# Side-chain replacements in a nanobody against an AraC-type arabinose-binding/dimerisation domain-containing protein

Target sequence: MRMIPTPTRINAPGTPPKTIEEFIGLVNSGHRDISIARMVSPHGWSEPGQTPEFDEFTLVLKGTLTVETRTGTHKITAGQCLIAEKGEWVRYSTPDEGGAEYVAICVPAFTPATVHRDE

Starting nanobody (VHH): EVQLVESGGGVVQPGGSLRLSCAASGFTDNTGISYWYRQAAGIERELIASIFAGGRTEYVDSVKGRFTISRDNSENTMYLQMNSLRAEDTGLYYCAKLRITYWAPGKTIWGQGTLVTVSS

Modelled complex:
């Protein structure tokens, strides 16, 4: 048994910036098979689309996360979870009031090299 | 400008000990993965020890039980305690840091190296 007493805050500049705390993953714990991060995206946050080499499972704890796919746009609210399969294009944003707090789980662990964001 | 500077290398007899230091300057107290590498003459650099931001350490089998990587966050300094040194441990020892951001692949920053010679 191993307790992770504190996460590592990962630098994620943006307009407005997003808070990322990695509990398990490459940087904090040295795990490569999975990453687990708590994220807080403020109202108005967005990022470029991405086509990752990992599966991503996102549990929304508060607010609303907007997810754009090739086939439509979805809103995921508190208590709901989404699956973004590897190779699938997705674009995340929090345009709604209150932003969102969520937990992102990536299998294998998130790295910048495997996320493949749009330019 | 970010720099890593190693110190503590020298000449030591087999079975002896050395403690290497890696001082970081120019960092904004950012987290990442820190490493020790070594390079024997005519051979590629070899990763020998890692310390992750959360404190987990990893070692290659050839140094397990003999070398200990550690870190003093208040001084931005990393250490490699080397015990029970052998002739095959002779080489140039580098510290390195991998900086990781959410947006970009990490860039590894290297020190200039400190020489360790294990000989009778």
């Amino acid at each position: 048994m191993r307790m992770i007493p504190t996460p590592t805050r990962i630098n994620a500049p943006g307009t407005p910036p997003k808070t990322i705390e990695e509990f398990i993953g490459l940087v904090n714990s040295g795990h490569r098979d999975i990453s687990i991060a708590r994220m807080v995206s403020p109202h108005g946050w967005s990022e470029p689309g991405q086509t990752p080499e990992f599966d991503e499972f996102t549990l929304v704890l508060k607010g609303t996360l907007t997810v754009e796919t090739r086939t439509g746009t979805h809103k995921i609210t508190a208590g709901q979870c989404l699956i973004a399969e590897k190779g699938e294009w997705v674009r995340y944003s929090t345009p709604d009031e209150g932003g969102a707090e969520y937990v992102a789980i990536c299998v294998p662990a998130f790295t910048p090299a495997t996320v493949h964001r749009d330019e | 400008e970010v720099q890593l500077v190693e110190s503590g290398g020298g000449v030591v007899q087999p079975g002896g000990s050395l403690r290497l230091s890696c001082a970081a300057s120019g960092f904004t107290d950012n987290t990442g993965i820190s490493y020790w590498y070594r390079q024997a003459a005519g051979i590629e650099r070899e990763l020998i020890a890692s310390i992750f931001a959360g404190g987990r350490t990893e070692y290659v089998d050839s140094v397990k039980g003999r070398f200990t990587i550690s870190r003093d966050n208040s001084e931005n300094t990393m250490y490699l305690q080397m015990n029970s040194l052998r002739a095959e441990d002779t080489g140039l020892y580098y510290c390195a840091k991998l900086r990781i951001t959410y947006w970009a692949p990490g860039k590894t920053i290297w020190g200039q190296g400190t020489l360790v010679t294990v000989s009778s």

The site is mostly loops. Target L26 and V27 offer a hydrophobic patch, R2 and R32 bring positive charge near the nanobody's CDR2, and CDR3 faces a mixed surface including N11, P13, K18, E47, P112 and R117. Numbering is sequential along each chain, without an antibody scheme.

All structures and outcomes here are computed predictions, untested by experiment. Each candidate is compared with its parent, the best design so far.

## 1. A53V

This CDR2 replacement is predicted to be very damaging. Binder A53 sits against target T8 and V27 and shares a backbone hydrogen bond with V27. With valine, no reliable complex emerges, perhaps because such a close backbone approach leaves little room for branching.

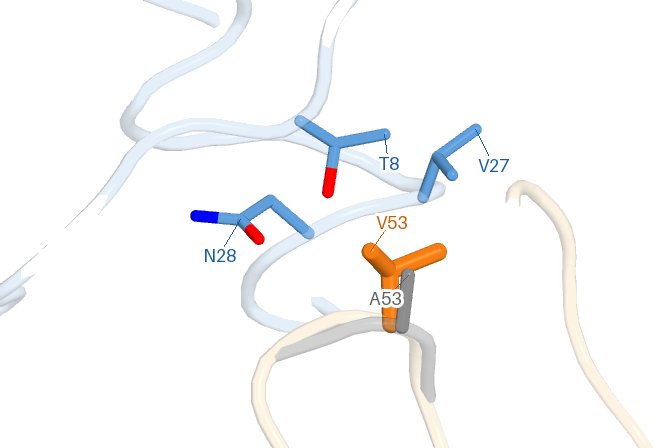
A53V laid onto the parent's pose, with the old side chain gray, the new one orange, and target T8, V27 and N28 blue. Only one of the repeated predictions is pictured each time, with dashes for its possible hydrogen bonds; the discussion ignores those that don't recur across predictions.

## 2. T31A and R56F

The pair ranks better and becomes the parent. In CDR1, A31 gives up most of threonine's contact with target T8. In CDR2, R56 hydrogen-bonds to the target's S29 backbone but puts a positive charge beside target R2, whereas F56 rests against both without a charge. Binder Y102 also loses a hydrogen bond to target R117. Relief of repulsion is a plausible source of the gain, though neither replacement is tested alone.

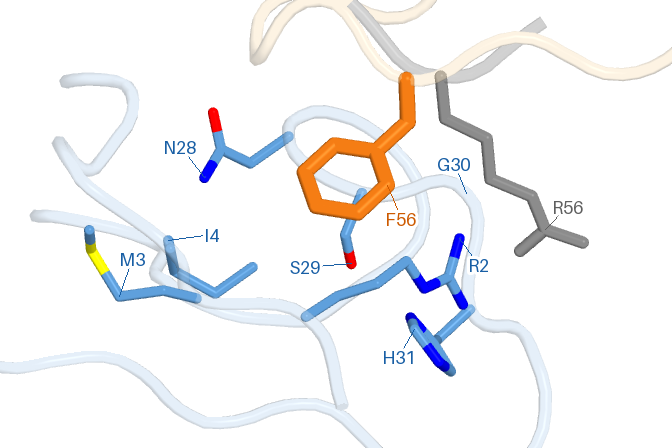
R56F beside target R2, I4 and S29.

## 3. G55E

Glutamate here is predicted to weaken binding greatly. G55 in CDR2 only grazes target N28, yet the candidate cannot be placed with confidence. The loop may need a backbone shape that glycine adopts easily, or lack space for a charged side chain.

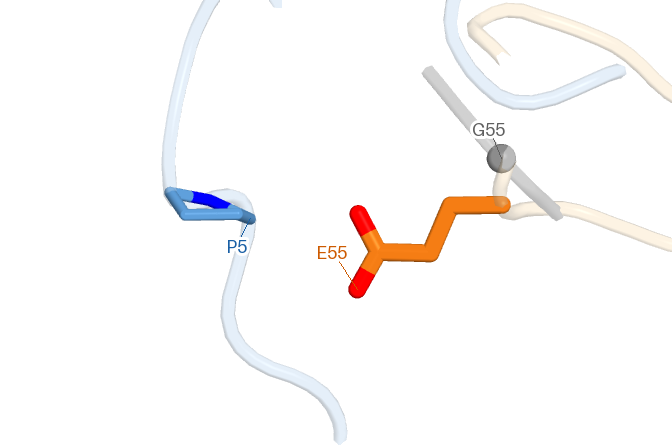
G55E laid onto the parent's pose, near target P5.

## 4. I33Y

The candidate underperforms badly in silico. I33 in CDR1 lies against target L26 and V27, while the tyrosine version has no dependable docking arrangement. A long ring with a polar tip probably fits this aliphatic patch poorly.

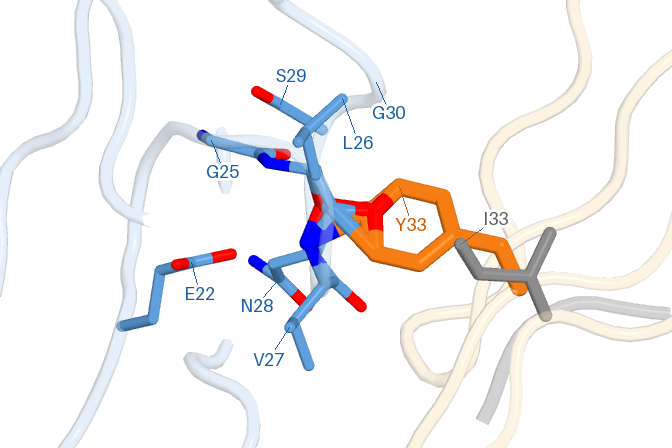
I33Y with target L26, V27 and their neighbours.

## 5. F56Y

Adding this hydroxyl ranks far worse. Binder F56 contacts target R2 and S29, but with tyrosine the binding geometry becomes uncertain. The contacts do not explain so large an effect.

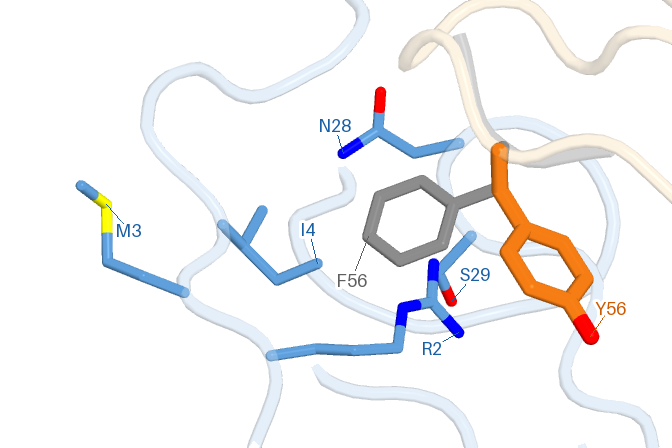
F56Y near target R2, I4 and S29.

## 6. E58Y and W103Q

Together these are predicted to be severely damaging. E58 in CDR2 forms a salt bridge with target R32. W103 in CDR3 lies against target A12, P13, E47, P48 and R117 and hydrogen-bonds to the P13 backbone. Removing both the charge and the broad ring leaves no credible complex, and the blame cannot be divided.

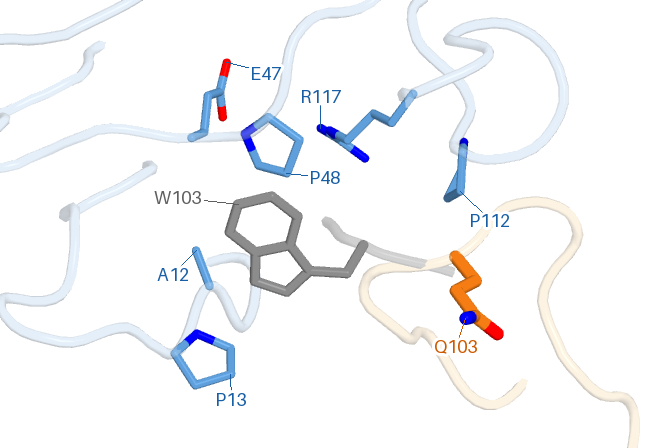
W103Q laid onto the parent's pose, among target P13, E47, P48 and R117.

## 7. W103G

This candidate is predicted to bind far more weakly. In place of tryptophan's broad contact, glycine just brushes target P13 and R117. Neighbouring binder Y102 gains contact with target I10 but loses its hydrogen bonds to K18 and E47, suggesting that the tryptophan also helps seat it.

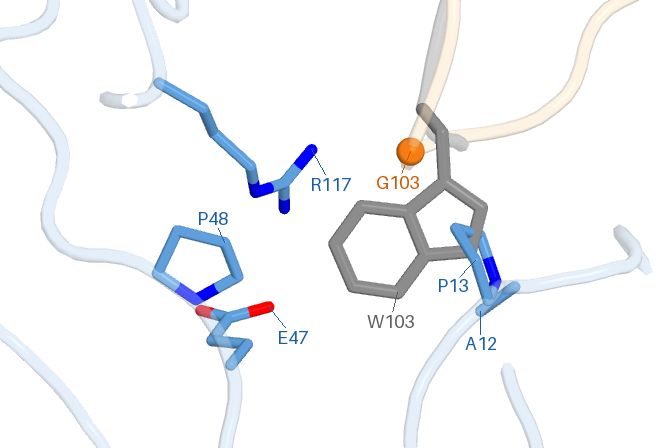
W103G with target A12, P13, E47, P48 and R117.

## 8. F56S

Serine is predicted to be tolerated, ranking about level with the parent, which keeps F56. It retains contact with target S29 and trades the ring's packing against target R2 for a hydrogen bond. An aromatic ring therefore seems optional here.

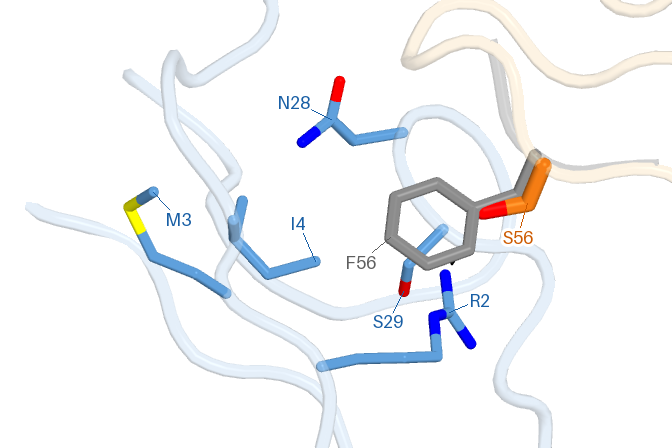
F56S beside target R2 and S29.

## 9. G55E and T101V

The combination ranks far worse. Binder G55 lightly meets target N28, and T101 in CDR3 skims target I10, N11 and P112. No trustworthy placement results, as with G55E alone, so this says little about the valine.

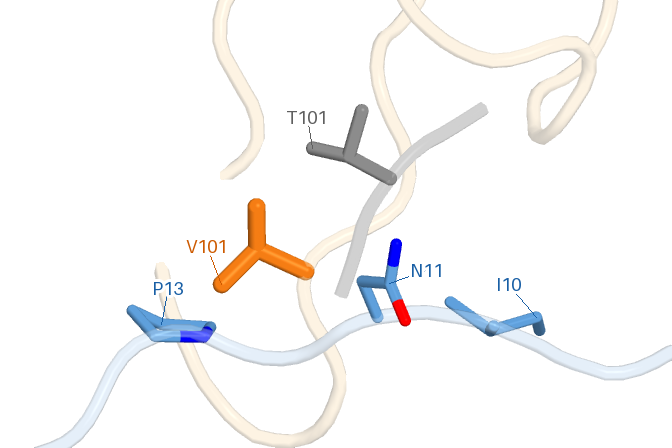
T101V near target I10, N11 and P13.

## 10. I100W

Tryptophan at this CDR3 position is predicted to weaken binding. It keeps isoleucine's contacts with target L26, V27 and P112 and adds T111. However, binder I33, Y102 and P105 lose packing against target L26, E47 and P112, respectively. The bulky ring may gain its contact by displacing other parts of the interface.

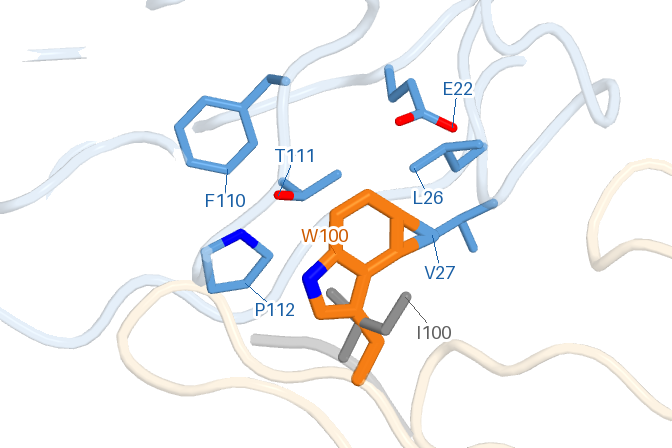
I100W among target L26, V27, T111 and P112.

## 11. F56L and Y102W

These replacements underperform heavily in silico. In the parent, F56 meets target R2 and S29, while Y102 in CDR3 nestles among target A12, I20, E47, F110 and R117 and hydrogen-bonds to K18 and E47. The candidate has no convincing bound arrangement. Losing tyrosine's hydroxyl could matter, but so could the leucine.

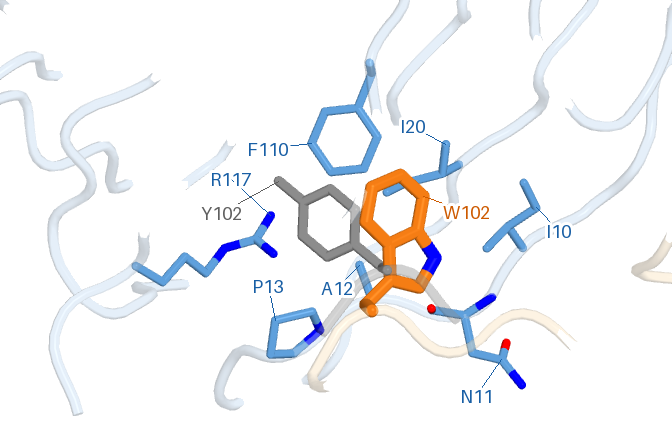
Y102W with target N11, A12, I20, F110 and R117.

## 12. P105V

This CDR3 replacement is predicted to be advantageous and is carried forward. Proline contacts target P112 and A113, and valine keeps only P112. Meanwhile binder T101 settles against target N11, and binder W103 loses contact with target E47. Releasing proline's backbone constraint may let the loop sit more comfortably.

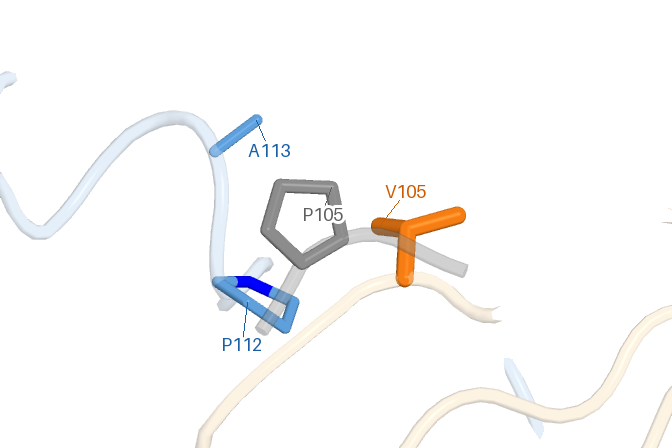
P105V beside target P112 and A113.

## 13. G32Y

The candidate outperforms its parent in silico and takes its place. Glycine and tyrosine alike make only glancing contact from CDR1 with target V27. Binder I33 shifts from target L26 to V27, and binder R99 gains contact with target N11. The benefit may be indirect, through loop shape, since tyrosine's own contacts do not explain it.

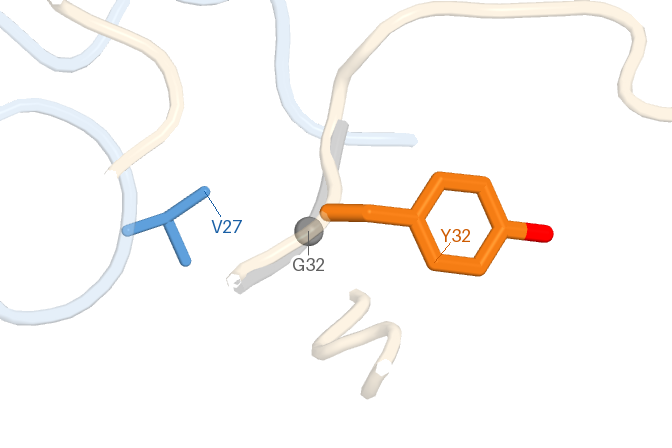
G32Y near target V27.

## 14. I33M and A53W

Much weaker binding is predicted for this pair. Binder M33 touches target V27 as isoleucine does. Binder W53 keeps the contact with target T8 and the backbone bond to V27, but loses alanine's packing against V27. Crowding at position 53 would agree with A53V, although methionine may contribute.

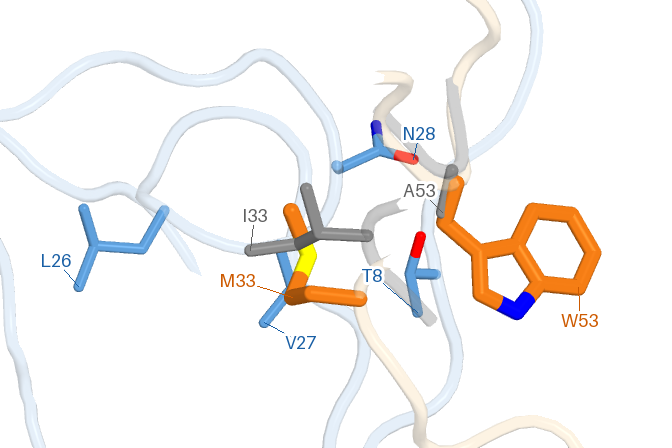
A53W and I33M with target T8, L26, V27 and N28.

## 15. T101V and W103G

The double replacement ranks far worse. Valine loosens threonine's contact with target N11, and glycine gives up tryptophan's close fit against target P13, P48 and R117, plus the bond to the P13 backbone. Binder R99 and I100 lose packing against target N11 and P112, respectively, and binder Y102 loses its bond to target K18. W103G alone is very costly in an earlier parent, so valine's share remains unknown.

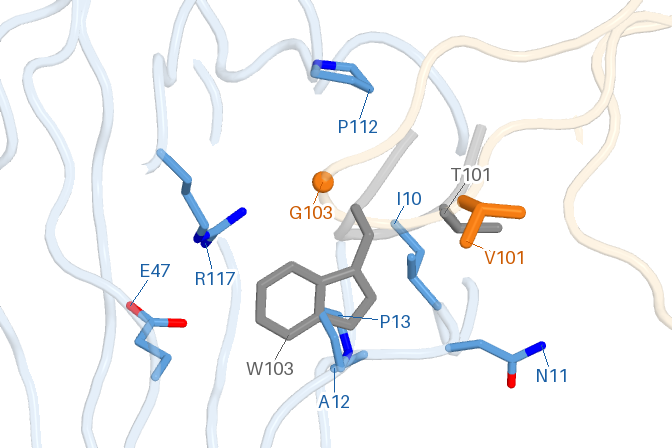
W103G and T101V among target N11, P13, P112 and R117.

## 16. Y102W

On its own, this replacement is predicted to bind more weakly. Tryptophan keeps the backbone hydrogen bonds to target N11 and R117 and reaches M39, but loses tyrosine's packing and hydrogen bonds with K18 and E47. Extra hydrophobic surface apparently does not make up for those polar partners. The drop is milder than with F56L included, though the parents differ.

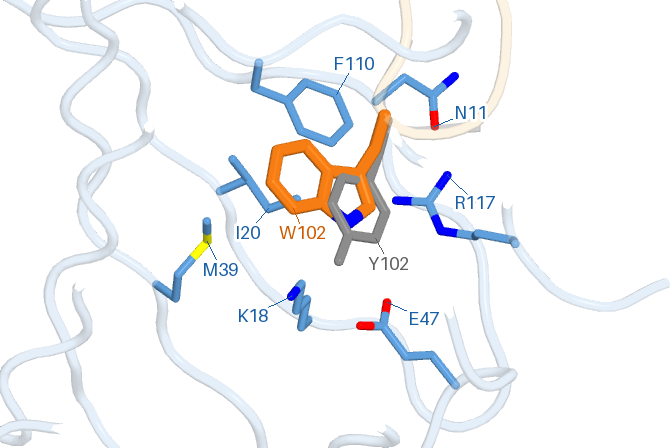
Y102W among target K18, I20, M39, E47 and F110.

## The best design and what the predictions favor

The best design comes from candidate 13. It carries T31A, G32Y, R56F and P105V, has a confidently predicted interface, and ranks far better than the start.

Final sequence: EVQLVESGGGVVQPGGSLRLSCAASGFTDNAYISYWYRQAAGIERELIASIFAGGFTEYVDSVKGRFTISRDNSENTMYLQMNSLRAEDTGLYYCAKLRITYWAVGKTIWGQGTLVTVSS

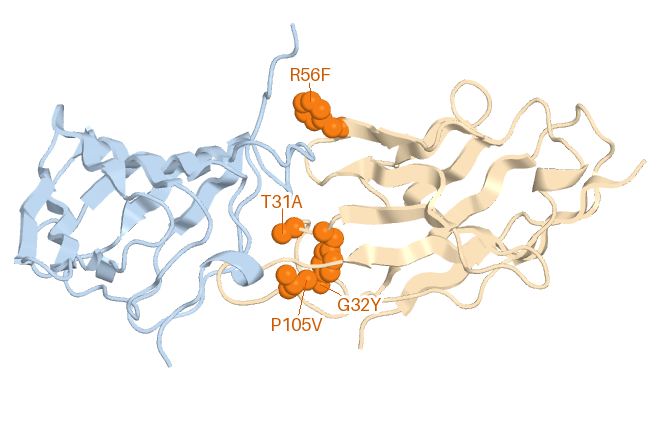
The final complex, with the target pale blue, the binder pale orange, and side chains that differ from the start as orange spheres.

CDR3 and CDR2 carry most of the modelled interface. In CDR3, the predictions favor tyrosine at 102, pairing a ring with hydrogen bonds to target K18 and E47, and a broad tryptophan at 103 against target P13 and R117. Moderately sized aliphatic residues suit the surface around target V27 and P112: binder I100 and V105, joined by I33 from CDR1. Tyrosine is preferred to glycine at binder position 32 despite little direct contact.

In CDR2, they favor small residues at 53 to 55, where A53 and G54 bond to the backbone of target V27 and N28. Binder E58 supplies a salt bridge to target R32, though its value is never isolated. Binder position 56, beside target R2, accepts uncharged phenylalanine or serine, but not tyrosine.

The binder changes to avoid, by these predictions, are large aromatics at 33 and 100, added bulk at 53, glutamate at 55, tryptophan at 102, and removal of the ring at 103.